# Shaping a minibinder against a B3/B4 domain

Let's begin with an arginine. It sits in a loop of our target, a B3/B4 tRNA-binding domain-containing protein from Lactobacillales, and our 89-residue starting minibinder surrounds it with side chains and backbone hydrogen bonds. Every structure and binding outcome you will meet is computed rather than measured.

Here is the target, possibly one domain of the full protein: MELVVEERLKELGVSLAYTVVEFTNRAYSEAIWESLLNPLIAKIEAEDTIEMIKDNEKMIATKKAYRALGKDPARFRPSSDSLWRRVIQKKGLYQINDLVDVNNYFSLLYKLPFGSYDLAKIGDEITLTVGEAGESYAGIGKKAVNIENLLVLKDAEGPFGSPTSDSTRGMIGEETTQAILIGYVFNEMDVAGMQQEIKAAVEKYLQDCKVIQQAVI

And here is the starting binder: ESIFFYYADLYREAETEEEMKEVRREFVRELRRHIAAGADDAALAAKTLAALEALDEATGGNISADEFMDVLQDAAVQQFPDFFHYILQ

A model of the two together, with the target as the first chain:
Amino acid sequence: MELVVEERLKELGVSLAYTVVEFTNRAYSEAIWESLLNPLIAKIEAEDTIEMIKDNEKMIATKKAYRALGKDPARFRPSSDSLWRRVIQKKGLYQINDLVDVNNYFSLLYKLPFGSYDLAKIGDEITLTVGEAGESYAGIGKKAVNIENLLVLKDAEGPFGSPTSDSTRGMIGEETTQAILIGYVFNEMDVAGMQQEIKAAVEKYLQDCKVIQQAVI
Amino acid sequence: ESIFFYYADLYREAETEEEMKEVRREFVRELRRHIAAGADDAALAAKTLAALEALDEATGGNISADEFMDVLQDAAVQQFPDFFHYILQ
């Protein structure tokens, strides 16, 4: 896999931290929920408030990048805001499958948007760029998502993902055996430490897991 | 197409606060119509309308963009649970 961040996005301070895995996906893992998600959800429900979202440095940096691109982050929310807000409001997280549940765990833990994609359904050369006027892709439950001025991942066939909205192209399913997990980083942090924790978690909790590649770009 | 996604898109595309308020009013009318007609989403529409009425009372009619998007997002996730990790606003 080869990922590139478009130069103007690098100038805004945007980088990607990604992990490529081979594994066996399952519809549900008790270990992922009992060891990772449930303790984190309980801690957030006990300790966190909506006010904390507004003051969090990662949320501020993510939303600043959205505004610089011309998007109102109150209406075009990064997935990290959506997940944290939902847990604060005691609405819980939906259980989806092993890879997506791990994706959402790290998004919630680090307060960064994360995206996961099936490598059989996307190209091996990916660019983080900005959606152009008139561009769209198919969304989960929607026939088209307007991606104008959104951060998007593109391959040779076009846009397929964003930190704001799901795409049906590249969607993780129970049949997925090779995937990429992408963290969107908008400010300085210990990215190497995060990548070490991601590697440890996927090797421990994903069935038959091999980490093929990790990089920061 | 889901009315929750449709009105979320209209709200995102609104250019003024007045347009945003009109989208909210139109969404409420559509929720009531789905309830009255016994549409397939009538139970979810009723739950959503109740949440909006509670929010309207709690805010004195001054529902913020964040608060309205919360209502739309919660309804959309209930209608399409697989959508969860890329929740639209």

That arginine is the target's Arg75. Nearby lie more basic residues, a greasy patch around Leu93 and Tyr94, and a loop carrying Ile140. Each candidate makes substitutions in the best binder so far, which we call the working design.

## 1. Positions 83, 84 and 88

When we change phenylalanine 83 to methionine, phenylalanine 84 to histidine and leucine 88 to isoleucine, predicted binding declines.

In the binder's helix 5, Phe84 lies against the target's Arg86, Leu93 and Tyr94, whereas histidine reaches only Ile96. Binder residue 83 trades the target's Ile140 for Gly141, and residue 88 makes no lasting contact either way. Lost hydrophobic packing is a plausible cause, and we keep the starting design.

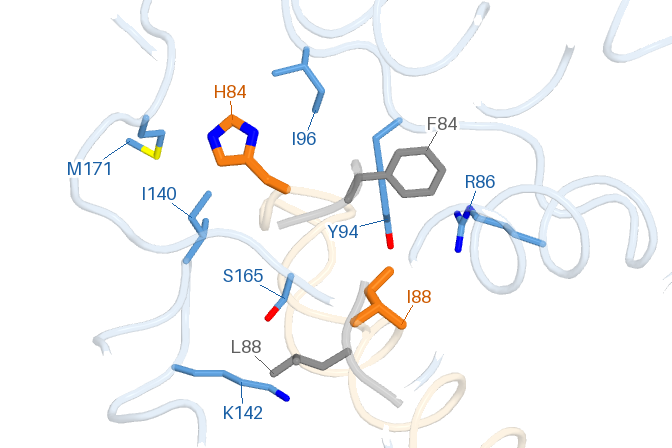
Phenylalanine 84 to histidine and leucine 88 to isoleucine near the target's Arg86, Tyr94 and Ile96, with old side chains gray, new ones orange and target residues blue. These views use one predicted model apiece and draw its polar contacts as dashes; the description keeps to bonds found in a majority of the models.

## 2. Positions 73 and 86

This candidate takes glutamine 73 to glutamate and tyrosine 86 to glutamine, and computed affinity rises.

In the binder's helix 4, Glu73 turns a hydrogen bond with the target's Arg77 into a salt bridge and also bonds to Ser82. The binder's Tyr86 only grazed the target, but the slimmer glutamine settles against Gly139, Ile140 and Asp166, hydrogen bonding to Ser165 and the backbones of Ile140 and Asp166. Either substitution could explain the gain, and both enter the working design.

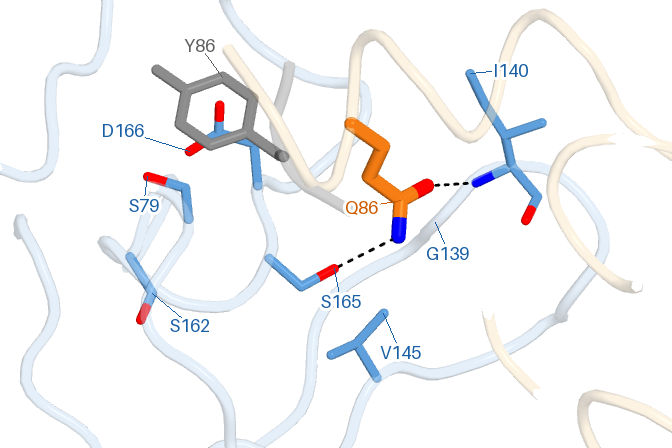
Tyrosine 86 to glutamine beside the target's Ile140, Ser165 and Asp166.

## 3. Positions 11 and 12

On this prediction, tyrosine 11 to tryptophan with arginine 12 to phenylalanine would make binding much weaker.

Both original residues, in the binder's helix 1, rest on the target's Arg75 and bond to it through their backbones. The binder's Arg12 also donates a side-chain hydrogen bond to that residue's backbone, which phenylalanine cannot do. The new rings may fit poorly, but the model cannot place this candidate reliably, so we cannot inspect its contacts.

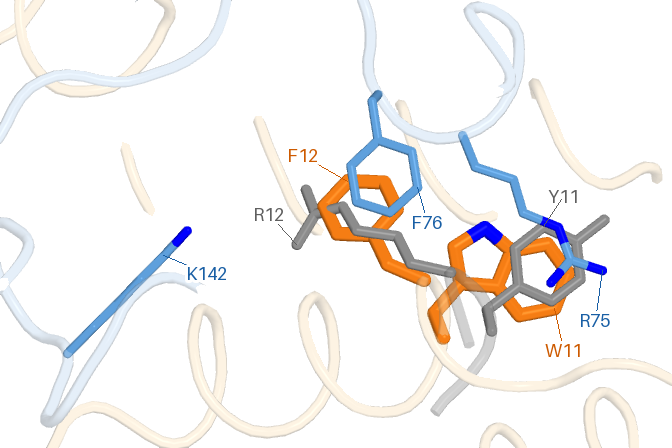
Tyrosine 11 to tryptophan and arginine 12 to phenylalanine by the target's Arg75, Phe76 and Lys142.

## 4. Positions 73, 74 and 86

Now take glutamate 73 to glutamine, aspartate 74 to tyrosine and glutamine 86 to glycine. The computed verdict: strongly destabilizing for binding.

Again no trustworthy pose emerges, so consider what is removed. The binder's Glu73 pairs with the target's Arg77, and its Asp74 with the target's Arg86 and Lys91. Neutralizing both probably suits this basic surface badly, while glycine gives up the side-chain contacts at binder position 86.

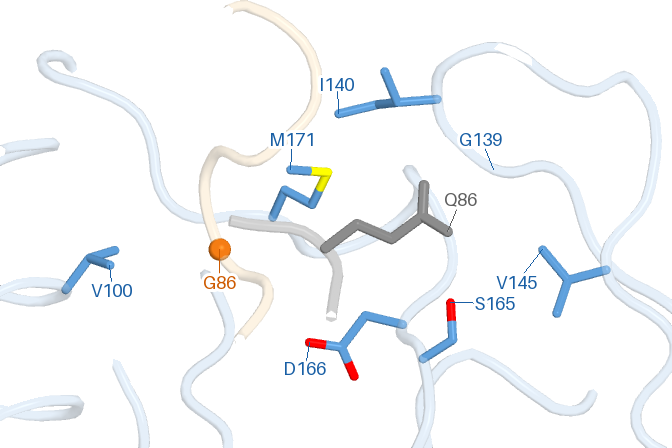
Glutamine 86 to glycine, laid onto the earlier design's pose, near the target's Ile140, Ser165 and Asp166.

## 5. Positions 11, 12 and 84

With tyrosine 11 to phenylalanine, arginine 12 to lysine and phenylalanine 84 to tyrosine, modelled binding declines.

The binder's Phe11 preserves the old contacts. Its Lys12 keeps the bond made by its own backbone, but neither packs against the target's Arg75 nor bonds to that residue's backbone. Binder Tyr84 stays on the greasy patch but loses the target's Leu83. These small losses may add up, so we stay with candidate 2.

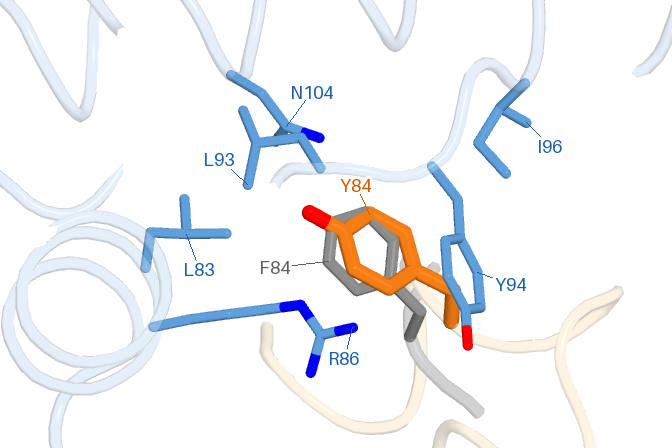
Phenylalanine 84 to tyrosine among the target's Leu83, Arg86, Leu93, Tyr94 and Ile96.

## 6. Positions 9 and 77

Here we have aspartate 9 to threonine and valine 77 to asparagine, and predicted affinity falls sharply.

In the binder's helix 1, threonine gives up a salt bridge to the target's Lys142 and merely brushes Lys143. In helix 4, Asn77 still lies against the target's Tyr94 and adds a backbone hydrogen bond. Asparagine generally favors helices poorly, which may matter, but the contacts do not explain so large a drop.

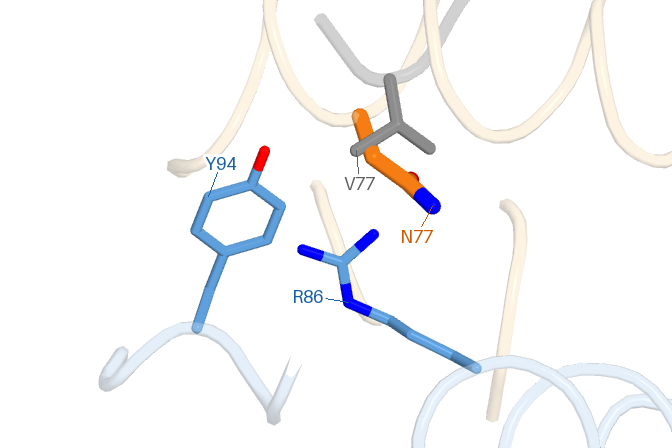
Valine 77 to asparagine beside the target's Arg86 and Tyr94.

## 7. Positions 6, 9 and 85

By the calculation, tyrosine 6 to glutamate, aspartate 9 to serine and histidine 85 to glycine would make binding stronger.

Binder residue 6 has no persistent contact before or after. Binder Ser9 rests on the target's Lys142 without the salt bridge, so that charge pair seems dispensable. Glycine at binder position 85 gives up most of histidine's packing against the target's Ile96, Val100, Met171 and Ile172, while the binder's Glu1 newly meets the target's Lys143. Perhaps crowding is relieved, though the contacts offer no clear explanation. All three substitutions join the working design.

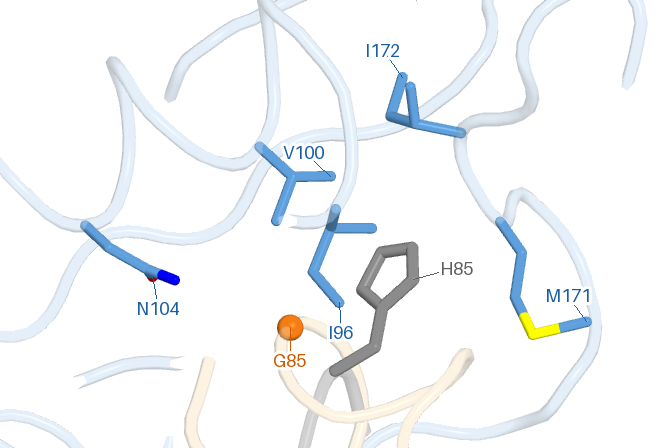
Histidine 85 to glycine facing the target's Ile96, Val100, Asn104 and Met171.

## 8. Positions 74 and 80

Next come aspartate 74 to asparagine and phenylalanine 80 to leucine. The prediction: heavily destabilizing for binding.

The binder's Asn74 exchanges salt bridges with the target's Arg86 and Lys91 for a hydrogen bond to its Gln89. In the binder loop after helix 4, Phe80 covers the target's Ile140 and Gly141, but leucine finds no stable contact. The pose shifts, and the binder's Phe5 leaves that same target loop. The missing charge or the missing ring could be responsible.

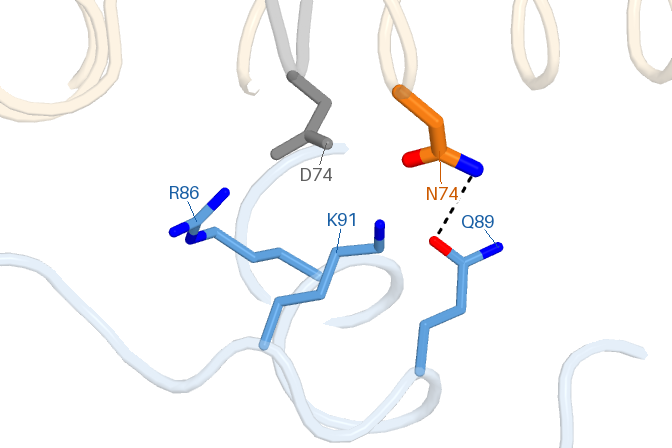
Aspartate 74 to asparagine near the target's Arg86, Gln89 and Lys91.

## 9. Positions 12, 78 and 88

When arginine 12 to tyrosine, glutamine 78 to valine and leucine 88 to glutamine go into the working design, expected binding declines steeply.

The model finds no dependable placement. The binder's Gln78 hardly reached the target, but its Arg12 gripped the target's Arg75 and Phe76, and its Leu88 lay against the target's Leu83. As in candidate 3, a ring at position 12 accompanies an uncertain pose, which is suggestive without isolating the cause.

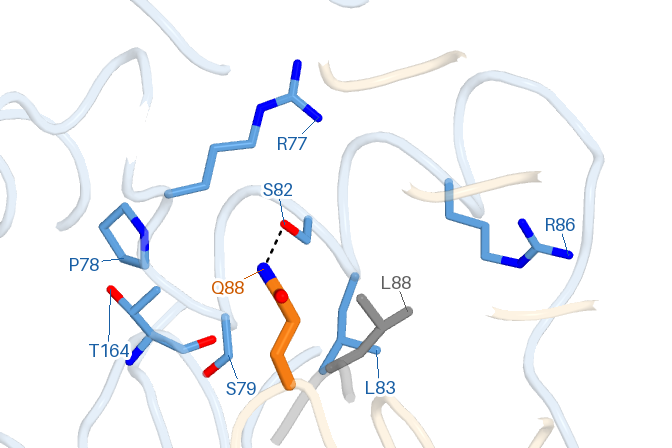
Leucine 88 to glutamine near the target's Ser79, Ser82 and Leu83.

## 10. Positions 80 and 84

This candidate carries phenylalanine 80 to tyrosine and phenylalanine 84 to histidine, and modelled affinity decreases.

The binder's Tyr80 keeps the packing on the target's Ile140 and Gly141. Its His84 gains a hydrogen bond to the backbone of the target's Tyr94 but lets go of Leu83 and Arg86. That points tentatively to position 84, where a polar bond may not repay lost packing.

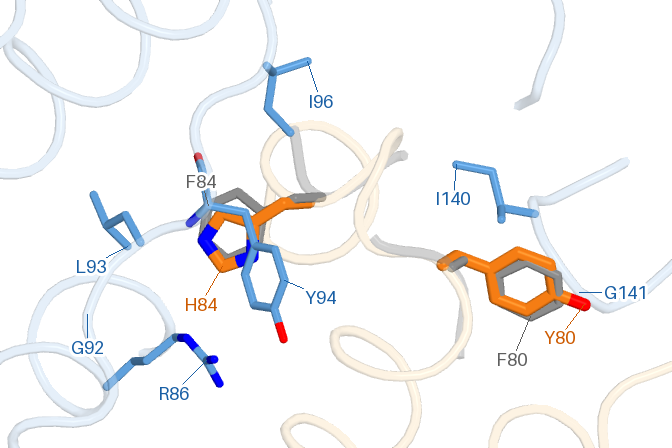
Phenylalanine 80 to tyrosine and phenylalanine 84 to histidine by the target's Leu93, Tyr94, Ile140 and Gly141.

## 11. Positions 5 and 80

On this prediction, phenylalanine 5 to leucine with phenylalanine 80 to isoleucine would leave binding far weaker.

Both binder rings lie on the target's Ile140 and Gly141. Leucine only skims them, and isoleucine holds no contact. Glycine leaves its backbone exposed, and a flat ring probably covers that surface better than a branched side chain can.

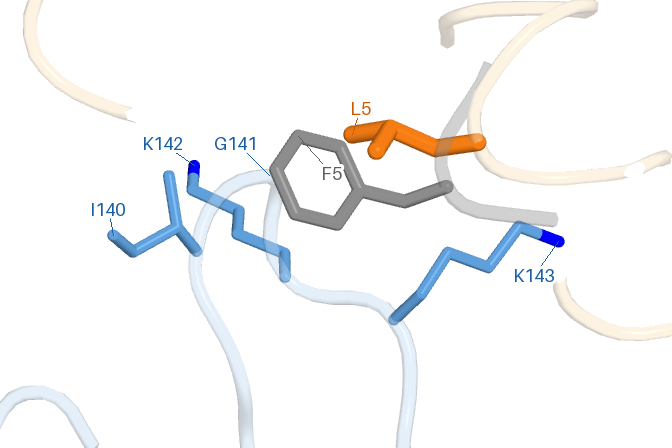
Phenylalanine 5 to leucine beside the target's Ile140, Gly141 and Lys142.

## 12. Positions 83 and 84

Consider phenylalanine 83 to leucine with phenylalanine 84 to histidine. The computed verdict: severely destabilizing for binding.

The binder's Leu83 keeps the target's Ile140 but loses Met171. Its His84 hydrogen bonds to the target's Arg86 and Tyr94, yet leaves Leu83 and Ile96. The binder's Asp66 also loses its salt bridge to the target's Arg77. Once more, added hydrogen bonds apparently fail to compensate.

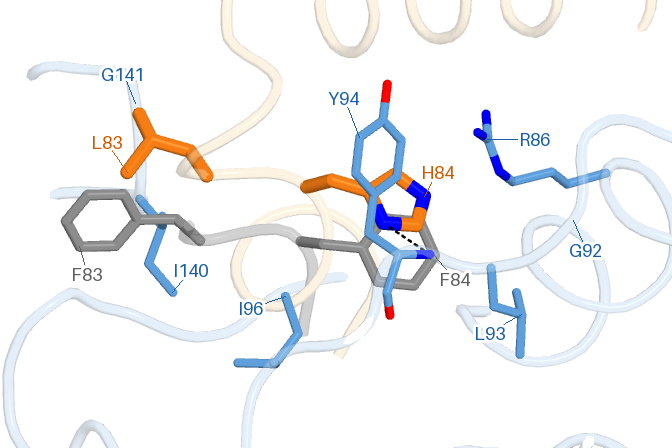
Phenylalanine 83 to leucine and phenylalanine 84 to histidine near the target's Arg86, Tyr94, Ile96 and Ile140.

## 13. Positions 8 and 84

When we introduce alanine 8 to glutamine and phenylalanine 84 to histidine, predicted binding drops a long way.

Binder residue 8 stays off the target in both forms, while His84 repeats its contacts from candidate 10, losing the target's Leu83 and Arg86. Histidine is the natural suspect, although glutamine could disturb the binder's own fold.

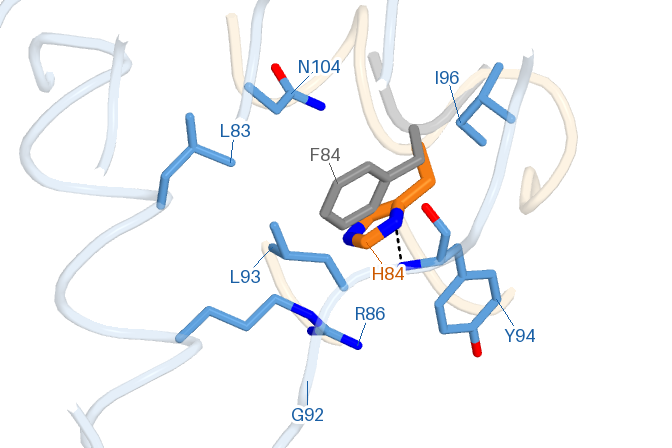
Phenylalanine 84 to histidine among the target's Leu83, Arg86, Leu93, Tyr94 and Ile96.

## 14. Positions 5 and 69

This candidate has phenylalanine 5 to valine and methionine 69 to phenylalanine, and computed affinity is greatly reduced.

The binder's Val5 leaves the target's Ile140 and Gly141 for Lys143. In the binder's helix 4, Met69 touches both Arg75 and Arg77 of the target, whereas phenylalanine touches only Arg75. Methionine's flexibility may suit that space, though the ring lost at position 5 could equally explain the result.

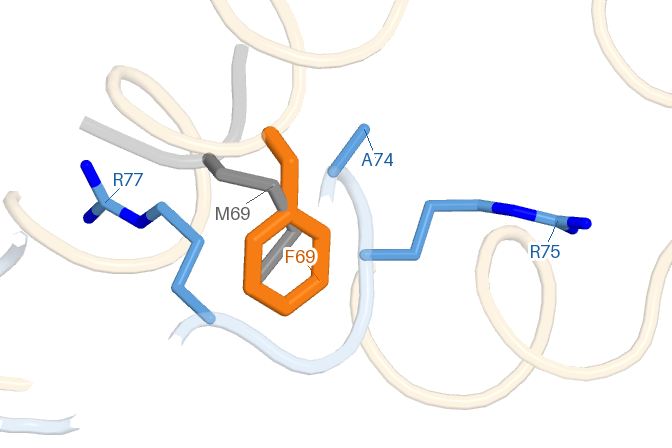
Methionine 69 to phenylalanine beside the target's Ala74, Arg75 and Arg77.

## 15. Positions 2, 14 and 83

By the model, serine 2 to asparagine, alanine 14 to asparagine and phenylalanine 83 to isoleucine would make binding much weaker.

The binder's Ser2 forms a backbone-to-backbone hydrogen bond with the target's Gly141, which asparagine loses. Binder residues 14 and 83 keep their partners, yet the backbone bonds from Tyr11 and Arg12 to the target's Arg75 disappear. The substitutions may unsettle how helix 1 sits.

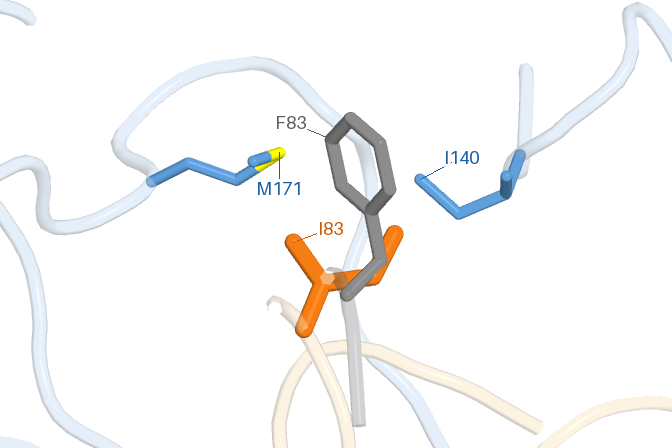
Phenylalanine 83 to isoleucine against the target's Ile140 and Met171.

## What this target wants

The best design is candidate 7, predicted to bind far better than the start, with a confidently modelled interface. It carries tyrosine 6 to glutamate, aspartate 9 to serine, glutamine 73 to glutamate, histidine 85 to glycine and tyrosine 86 to glutamine.

Its sequence is: ESIFFEYASLYREAETEEEMKEVRREFVRELRRHIAAGADDAALAAKTLAALEALDEATGGNISADEFMDVLEDAAVQQFPDFFGQILQ

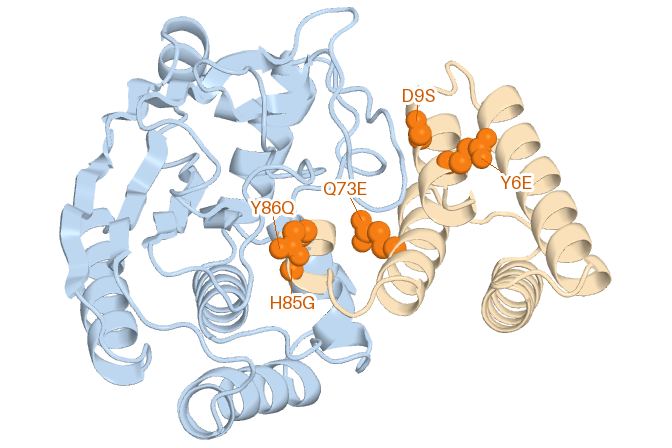
The whole final complex, with the target pale blue, the binder pale orange and side chains that differ from the start as orange spheres.

Because substitutions always came in groups, each preference is an inference. Around the target's Arg75, the predictions favor the binder's Tyr11, Arg12 and flexible Met69. Along the binder's helix 4, they favor acids at 66, 70, 73 and 74, facing the target's Arg77, Arg85, Arg86 and Lys91.

They also favor phenylalanines at binder positions 5, 80 and 83 over the target's Ile140 loop, Ser2 against its Gly141, and Phe84 on the patch around its Leu93 and Tyr94. Small residues are accommodated at binder positions 9 and 85. Glutamine suits binder position 86, where it ends up packing on the target's Ile140 and Met171, its earlier hydrogen bonds no longer evident.

The predictions argue against neutralizing the binder's Asp74, placing a ring at 12, swapping its interface phenylalanines for aliphatic side chains, or trading the broad packing of Phe84 for histidine's hydrogen bonds.